# Designing a nanobody against a sigma-70 region 4 protein

A glutamate on one of the target's helices was the landmark of this site, a meeting point for the nanobody's CDR1, framework and CDR3. The target was an RNA polymerase sigma-70 region 4 domain-containing protein from Bacillota. All structures and binding outcomes here came from a predictive model, and none was measured.

Target sequence: MKTFSMIREDLKNIRYYYSRQKEMTNSARIVGESTILKTIEAYNAAICQASPKLYELYVCMYVENKTQEAAAEEFGYAREHITRLNKQLLRFLQNHLTA

Starting nanobody: EVQLVESGGGLVQPGGSLTLSCAASGFTSPIILMAWYRQAPGKKRELVAGIYSGGRTDYADSVKGRFTISRDNAKNSVYLQMNSLRAEDTAVYYCAAHAYGDEFPKLPRRYWGQGTLVTVSS

Folding the sequences together gives this model.
């Protein structure tokens, strides 16, 4: 079972991969690519089971690479509320990313 | 080309009703989630309601019991029935759709319509 720390690391790697970086070298493309693609596939499958609000948060922060402050503006929430929603997202992922 | 075409906005009196429609076209993958957002003058854009292709919905607390989101998967269309409208519902309403993009790996992308204005005023 994944811990919050492992999920945060996965989300960080997903966020990095989604960022369109012309600066990525050929060696960066080779390292971990098949592993990150499997991780992305698993997280995308899990998030489709979440509430629409958590789905939107995942896309906003980890696919579109927005800050918590930008996400708060988009949702119309205080920044502290976004922090709480992100923790709910981590718990959801922990419960739906088995094995 | 992906397009979201909104309609149904207009001027309505407090307590009145309005139905917003959004037709999606040009998507190469099934649309996972459709949603309505709104942005009032001087305020941040906020999520109003969302609906998955399977029918599961979620609503902002401020509209629960007054607004109903629905979806016609065959037409790739989403609707927002707005009842008991109040002055604070005045906003530009935006349709959003989440579907996989064309990049590899295919990942969820959010697409926006142009918005339709709803004005609630006596």
């Amino acid at each position: 079972m994944k811990t919050f720390s492992m999920i945060r690391e996965d989300l960080k790697n997903i966020r990095y991969y989604y960022s369109r970086q012309k600066e990525m070298t050929n060696s960066a493309r080779i390292v971990g690519e098949s592993t990150i693609l499997k991780t992305i596939e698993a997280y995308n499958a899990a998030i489709c089971q979440a509430s629409p609000k958590l789905y939107e948060l995942y896309v906003c922060m980890y696919v579109e690479n927005k800050t918590q402050e930008a996400a708060a503006e988009e949702f119309g929430y205080a920044r502290e509320h976004i922090t709480r929603l992100n923790k709910q997202l981590l718990r959801f992922l922990q419960n739906h990313l088995t094995a | 080309e992906v397009q979201l075409v909104e309609s149904g906005g207009g001027l309505v009196q407090p307590g009145g009703s309005l139905t917003l429609s959004c037709a999606a076209s040009g998507f190469t993958s099934p649309i996972i989630l459709m949603a309505w957002y709104r942005q009032a003058p001087g305020k941040k854009r906020e999520l109003v309601a969302g609906i998955y292709s399977g029918g599961r919905t979620d609503y902002a607390d401020s509209v629960k019991g007054r607004f109903t989101i629905s979806r016609d998967n065959a037409k790739n269309s989403v609707y927002l029935q707005m009842n008991s409208l109040r002055a604070e519902d005045t906003a530009v309403y935006y349709c959003a759709a989440h579907a996989y993009g064309d990049e590899f790996p295919k990942l969820p992308r959010r697409y926006w319509g142009q918005g339709t204005l709803v004005t609630v005023s006596s």

Residues are numbered sequentially along each chain, not by an antibody scheme. The glutamate was target E56, with P52 and Y55 nearby. Each design changed the baseline, meaning the best design up to that point.

## Y52F

Binder Y52, in CDR2, lay against target C48, A50, S51, P52 and Y55, and hydrogen-bonded to the backbone of A50 and S51. The change to phenylalanine scored above the start and became the baseline. The ring kept its neighbors while losing the hydrogen bonds, so those bonds may not have repaid the cost of burying the tyrosine hydroxyl.

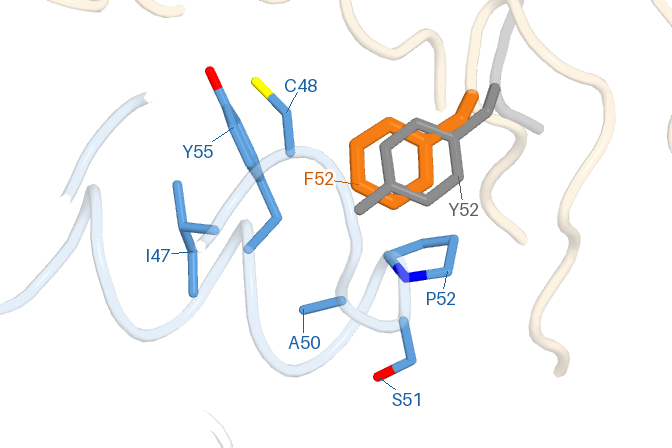
Y52F, with the old side chain gray, the new one orange, and target residues including C48, P52 and Y55 blue. Each close-up shows one of several predicted models, with close polar atoms joined by dashes; a bond that most other predictions lack is treated as absent in the text.

## P108L

In CDR3, binder P108 rested on target V63. With leucine there, predicted binding was much stronger, and the change was kept. L108 touched target N44, and its backbone hydrogen-bonded to target Y18. Proline restricts the backbone and lacks an amide hydrogen, so the gain may have owed as much to freeing the main chain as to the new side chain.

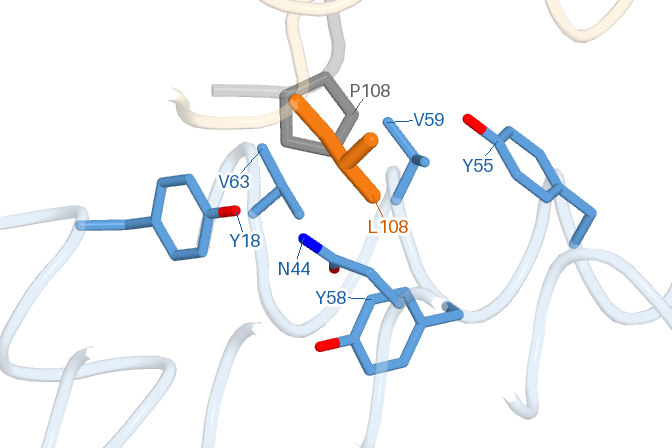
P108L among target Y18, N44, V59 and V63.

## R110K

Binder R110, in CDR3, formed salt bridges with target E56, E64 and E74, close to the like charge of K66. Lysine scored level with the baseline, which kept arginine. K110 still paired with target E56 and E74 and also touched V59, suggesting that either long, positive side chain could serve this acidic cluster.

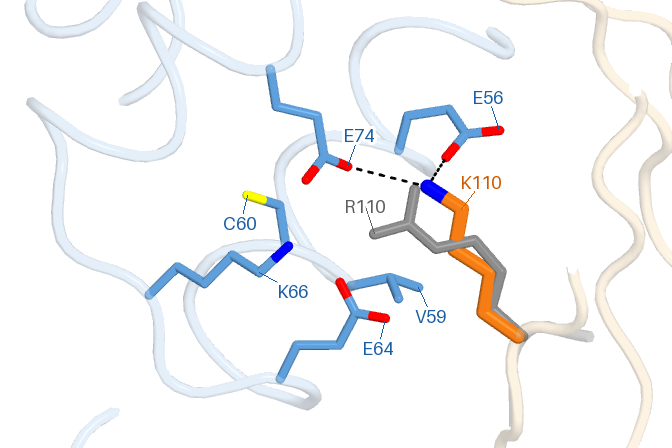
R110K beside target E56, E64 and E74.

## R110Y

The same arginine, with its bridges to the target glutamates, was next changed to tyrosine. The calculation strongly disfavored this design. The nanobody could not be placed reliably, so no new contacts could be read. Lost charge and a rigid, bulky ring were both plausible causes.

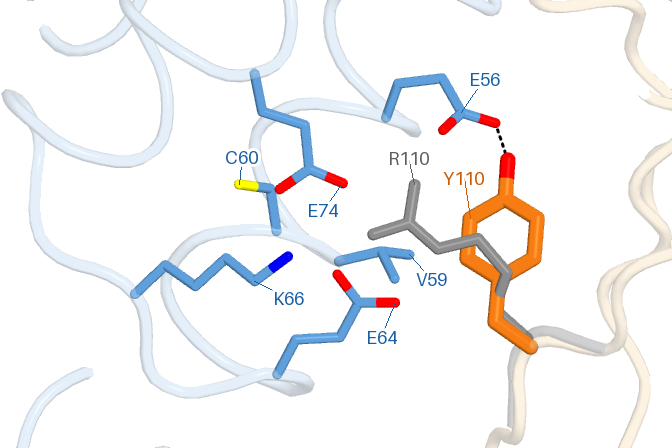
R110Y with target E56, E64, K66 and E74.

## Y59E

Binder Y59, in CDR2, only grazed target K53. Glutamate left predicted binding about the same and was not adopted. E59 made no lasting contact with the target, so the position was probably too peripheral to exploit that lysine's charge.

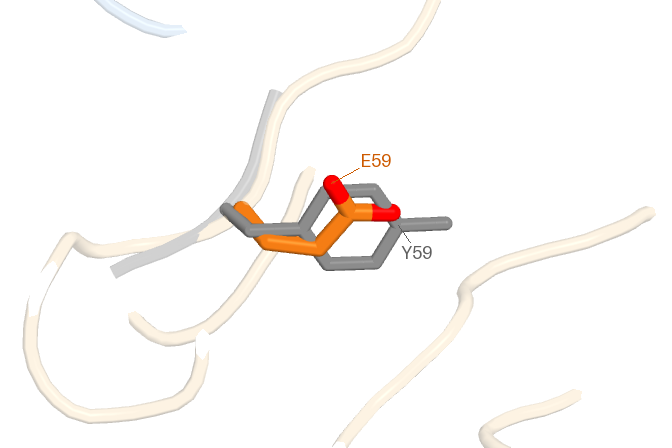
Y59E, with no target residue near enough to draw.

## E103D

Binder E103, in CDR3, had no consistent partner on the target. Shortening it to aspartate was neither favored nor disfavored, and the baseline stood. D103 found no partner either, which likely explained the indifference.

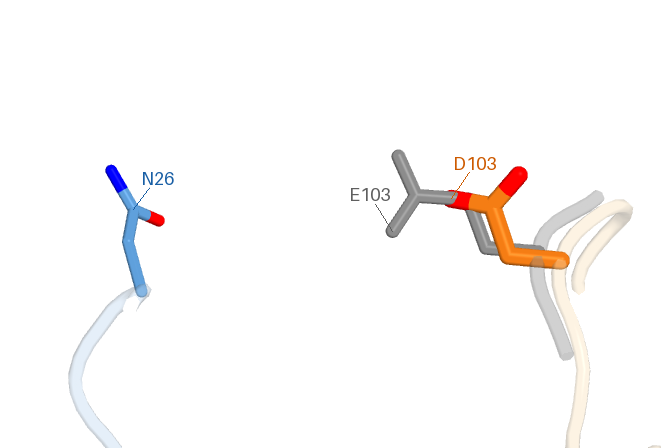
E103D with target N26.

## L33Y

In CDR1, binder L33 nestled against target P52, Y55 and E56. Tyrosine scored far below the baseline. It kept those neighbors and even hydrogen-bonded to E56, but binder I32, Y37 and F52 lost their packing against target Y55, E56 and A50, respectively. The larger ring probably disturbed the surrounding fit more than a hydrogen bond could offset.

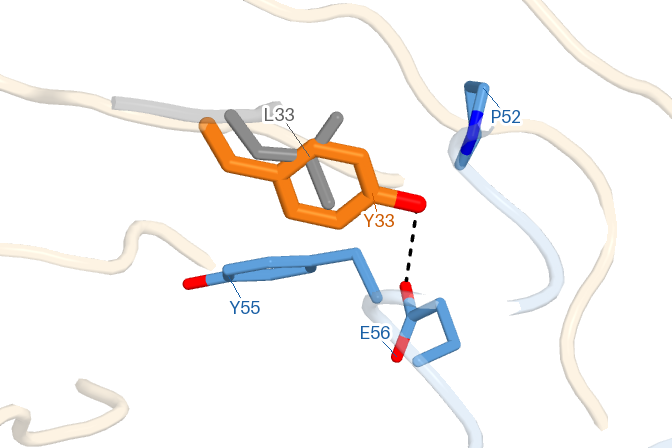
L33Y against target P52, Y55 and E56.

## F52S

Binder F52 covered target C48, A50, S51, P52 and Y55. Serine scored about even with it, and phenylalanine stayed. S52 merely brushed target P52, while binder R56 rearranged its contacts and the backbone of binder Y59 bonded to target K53. The ring was apparently dispensable, which suggested that the earlier gain came from removing a poorly suited tyrosine.

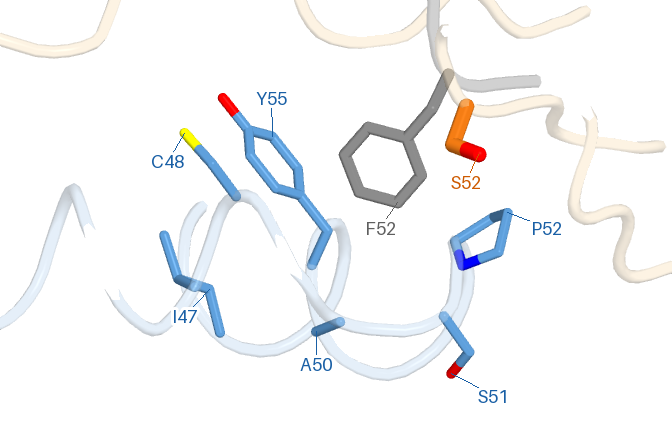
F52S near target C48, A50, P52 and Y55.

## Y100R+F104N

This design paired changes in CDR3, where binder Y100 touched target N44 and binder F104 touched target R29. It was favored by the calculation, and both changes entered the baseline. R100 stayed against target N44, while N104 skimmed target Y17 and L37. In the framework, binder Y37 gained target F75, and binder K44 gained target G76 and the backbone of Y77. Those contacts had also appeared with R110K without benefit, so they did not clearly explain the gain, and neither change could be credited alone.

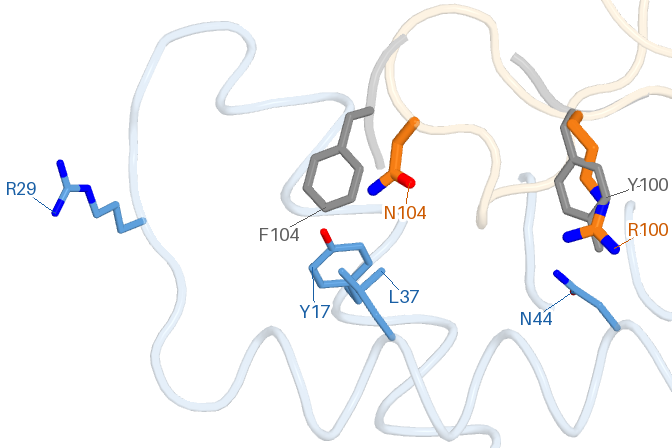
Y100R+F104N with target Y17, R29, L37 and N44.

## G50R

Binder G50, in CDR2, made only glancing contact with target P52. Arginine made predicted binding much weaker. R50 pressed on P52 and bonded to the backbone of target A50, but the nanobody shifted. Binder I32 lost target Y55, and binder L33 lost target P52 and E56. There was probably no room for a long side chain in the original arrangement.

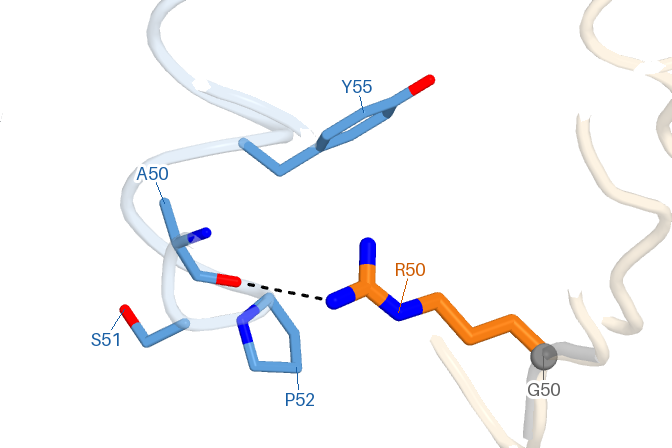
G50R near target A50, P52 and Y55, with the old binder overlaid on the new pose.

## T57A

Binder T57, also in CDR2, lightly touched target P52. Alanine made no appreciable difference to the calculation and was not retained. The same faint contact persisted, suggesting that threonine's hydroxyl and branching contributed little.

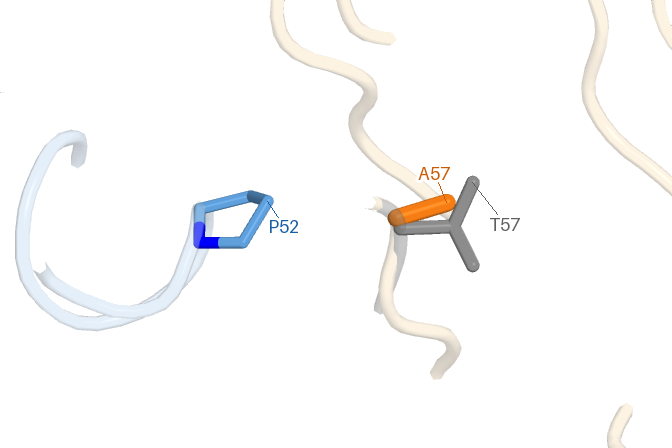
T57A beside target P52.

## L107W+R110H

In CDR3, binder L107 sat against target Y17, Y18 and I40, while binder R110 bridged the acidic cluster. Tryptophan and histidine together scored far below the baseline, and no dependable arrangement of the complex emerged. Tryptophan may have been too large, and histidine is short and mostly uncharged at neutral pH, but their effects could not be separated.

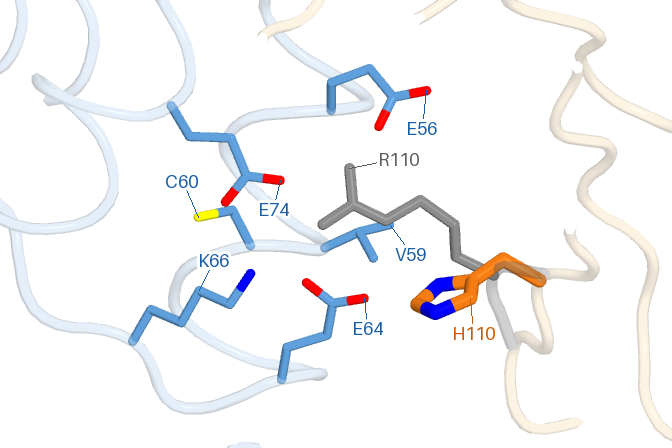
The R110H change with target E56, E64 and E74.

## R110Q

Glutamine replaced binder R110, the partner of target E56, E64 and E74. Predicted binding was far weaker. Q110 leaned on target V59 and formed no salt bridges, and framework contacts with target F75, G76 and Y77 disappeared. Polarity without charge seemed insufficient here.

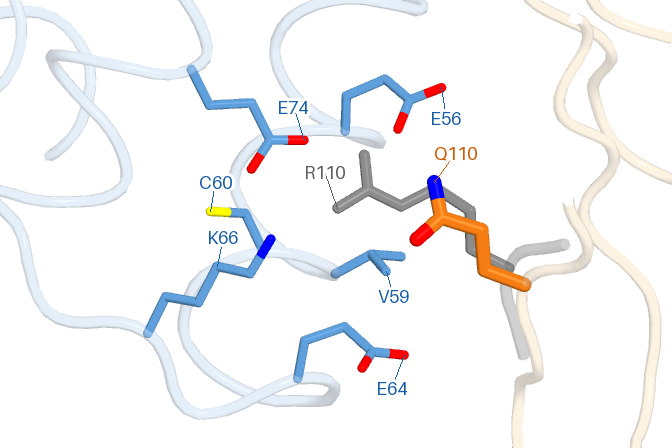
R110Q among target E56, V59, E64 and E74.

## K106T

Binder K106, in CDR3, lay along target L37 and E41, with its backbone bonded to target N44. Threonine scored on a par with the baseline, so lysine remained. T106 preserved those contacts, reached target I40 and hydrogen-bonded to E41, while binder R100 lost target N44. The shared packing and backbone bond may have mattered more than charge.

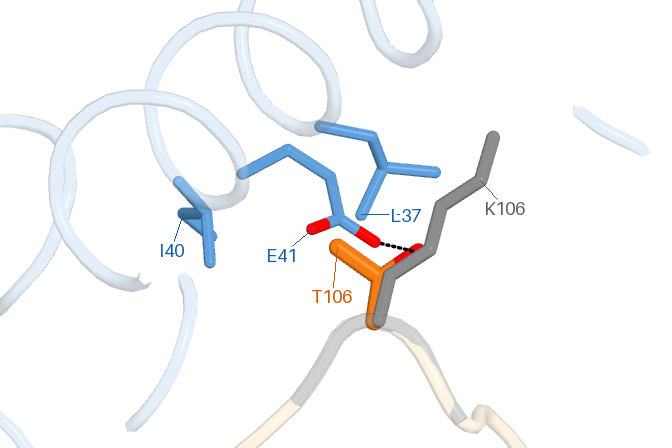
K106T against target L37, I40 and E41.

## I32M+L107R

Binder I32, in CDR1, touched target Y55, and binder L107 occupied the patch formed by target Y17, Y18 and I40. The changes to methionine and arginine were heavily disfavored by the calculation. M32 moved to target C48, while R107 kept Y18, bonded to target Q21 and gave up Y17 and I40. A charge on that hydrophobic patch was a plausible cost, although I32M could also have been responsible.

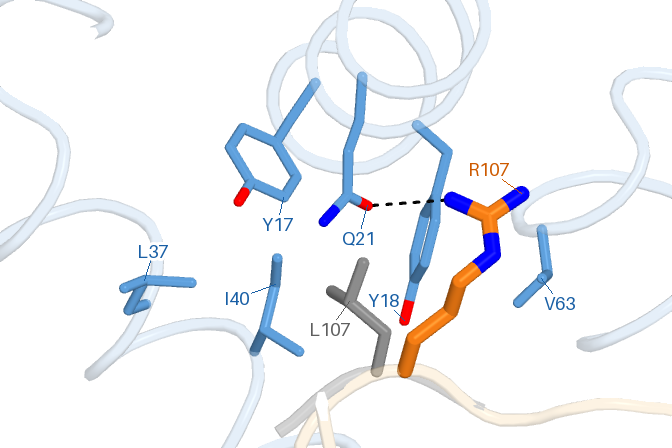
The L107R change with target Y17, Y18, Q21 and I40.

## D58N

Binder D58, in CDR2, rested against target P52. With asparagine, predicted binding was essentially unchanged, and the baseline held. N58 touched both P52 and target K53, so the negative charge appeared unnecessary despite the nearby lysine.

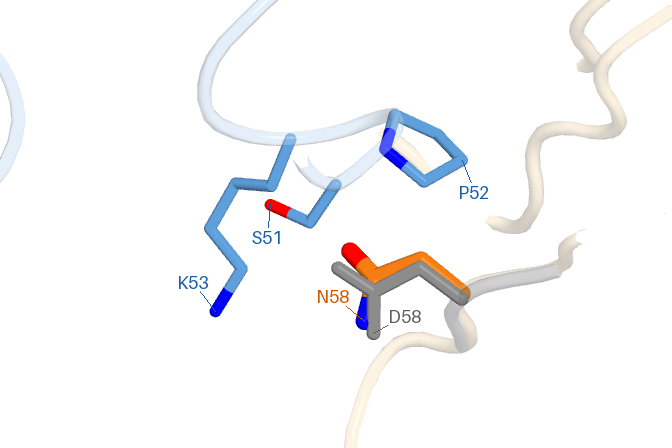
D58N beside target S51, P52 and K53.

## R110N

Binder R110, still salt-bridged to the target glutamates, was changed to asparagine. This design scored below the baseline. N110 hydrogen-bonded to target E64, probably a poor substitute for charge pairing, though perhaps the reason it lost less than glutamine had.

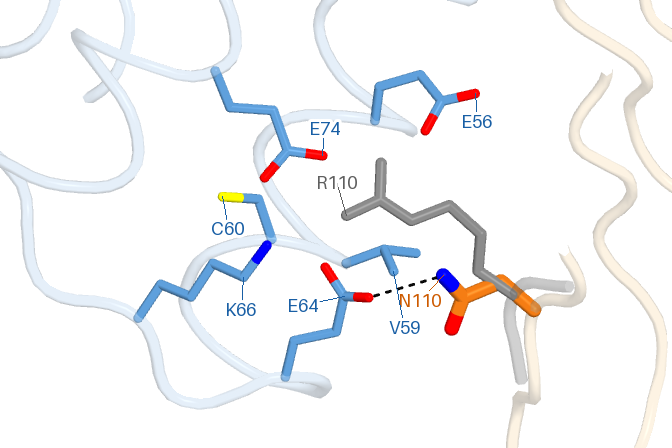
R110N near target E56, E64 and E74.

## I51M

Binder I51, in CDR2, scarcely reached target P52. The calculation rated methionine about equal, and isoleucine was kept. M51 remained just as marginal, consistent with a side chain that played little part in the interface.

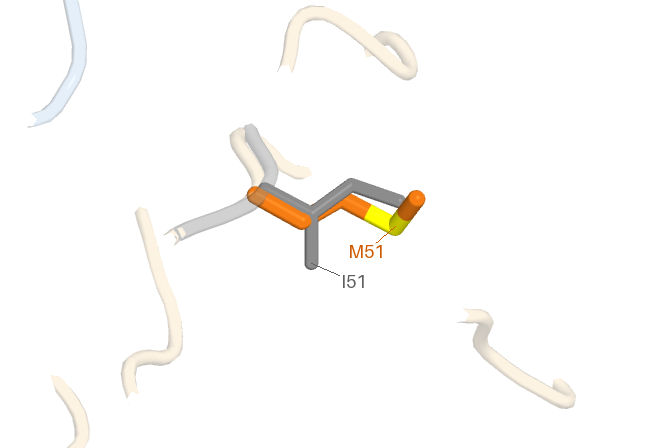
I51M, shown without target residues because none lay close enough.

## The final design and what the target wants

The best design carried Y52F+Y100R+F104N+P108L. Its predicted binding was far stronger than that of the start, and its interface was modelled with confidence.

Final nanobody: EVQLVESGGGLVQPGGSLTLSCAASGFTSPIILMAWYRQAPGKKRELVAGIFSGGRTDYADSVKGRFTISRDNAKNSVYLQMNSLRAEDTAVYYCAAHARGDENPKLLRRYWGQGTLVTVSS

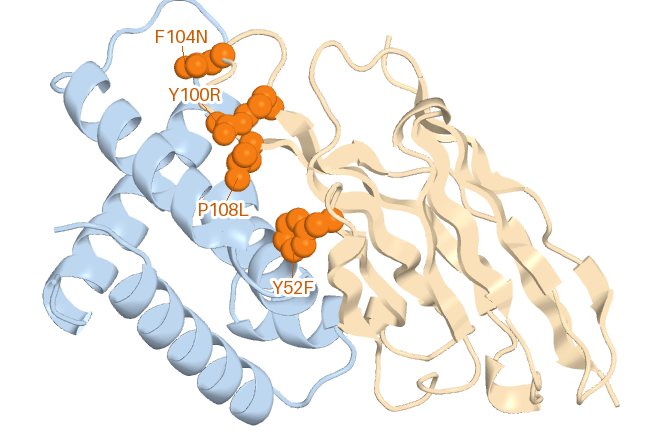
The final complex, with the target pale blue, the binder pale orange, and side chains that differ from the start as orange spheres.

The predictions favored a long, positive side chain, arginine or lysine, at binder position 110, facing the acidic cluster of target E56, E64 and E74. They strongly preferred leucine to proline at 108, where the backbone bonded to target Y18. Around target P52 and Y55, they favored leucine at binder position 33, glycine at 50 and phenylalanine over tyrosine at 52, where serine also served. Binder R100 and N104 were favored as a pair. Aliphatic I32 and L107 appeared worth keeping, although that evidence also came only from paired changes. Binder positions 51, 57, 58, 59, 103 and 106 tolerated the substitutions tried.

The predictions argued against neutral residues at 110 and against added bulk at 33 or 50, where a new hydrogen bond did not make up for the packing lost around it.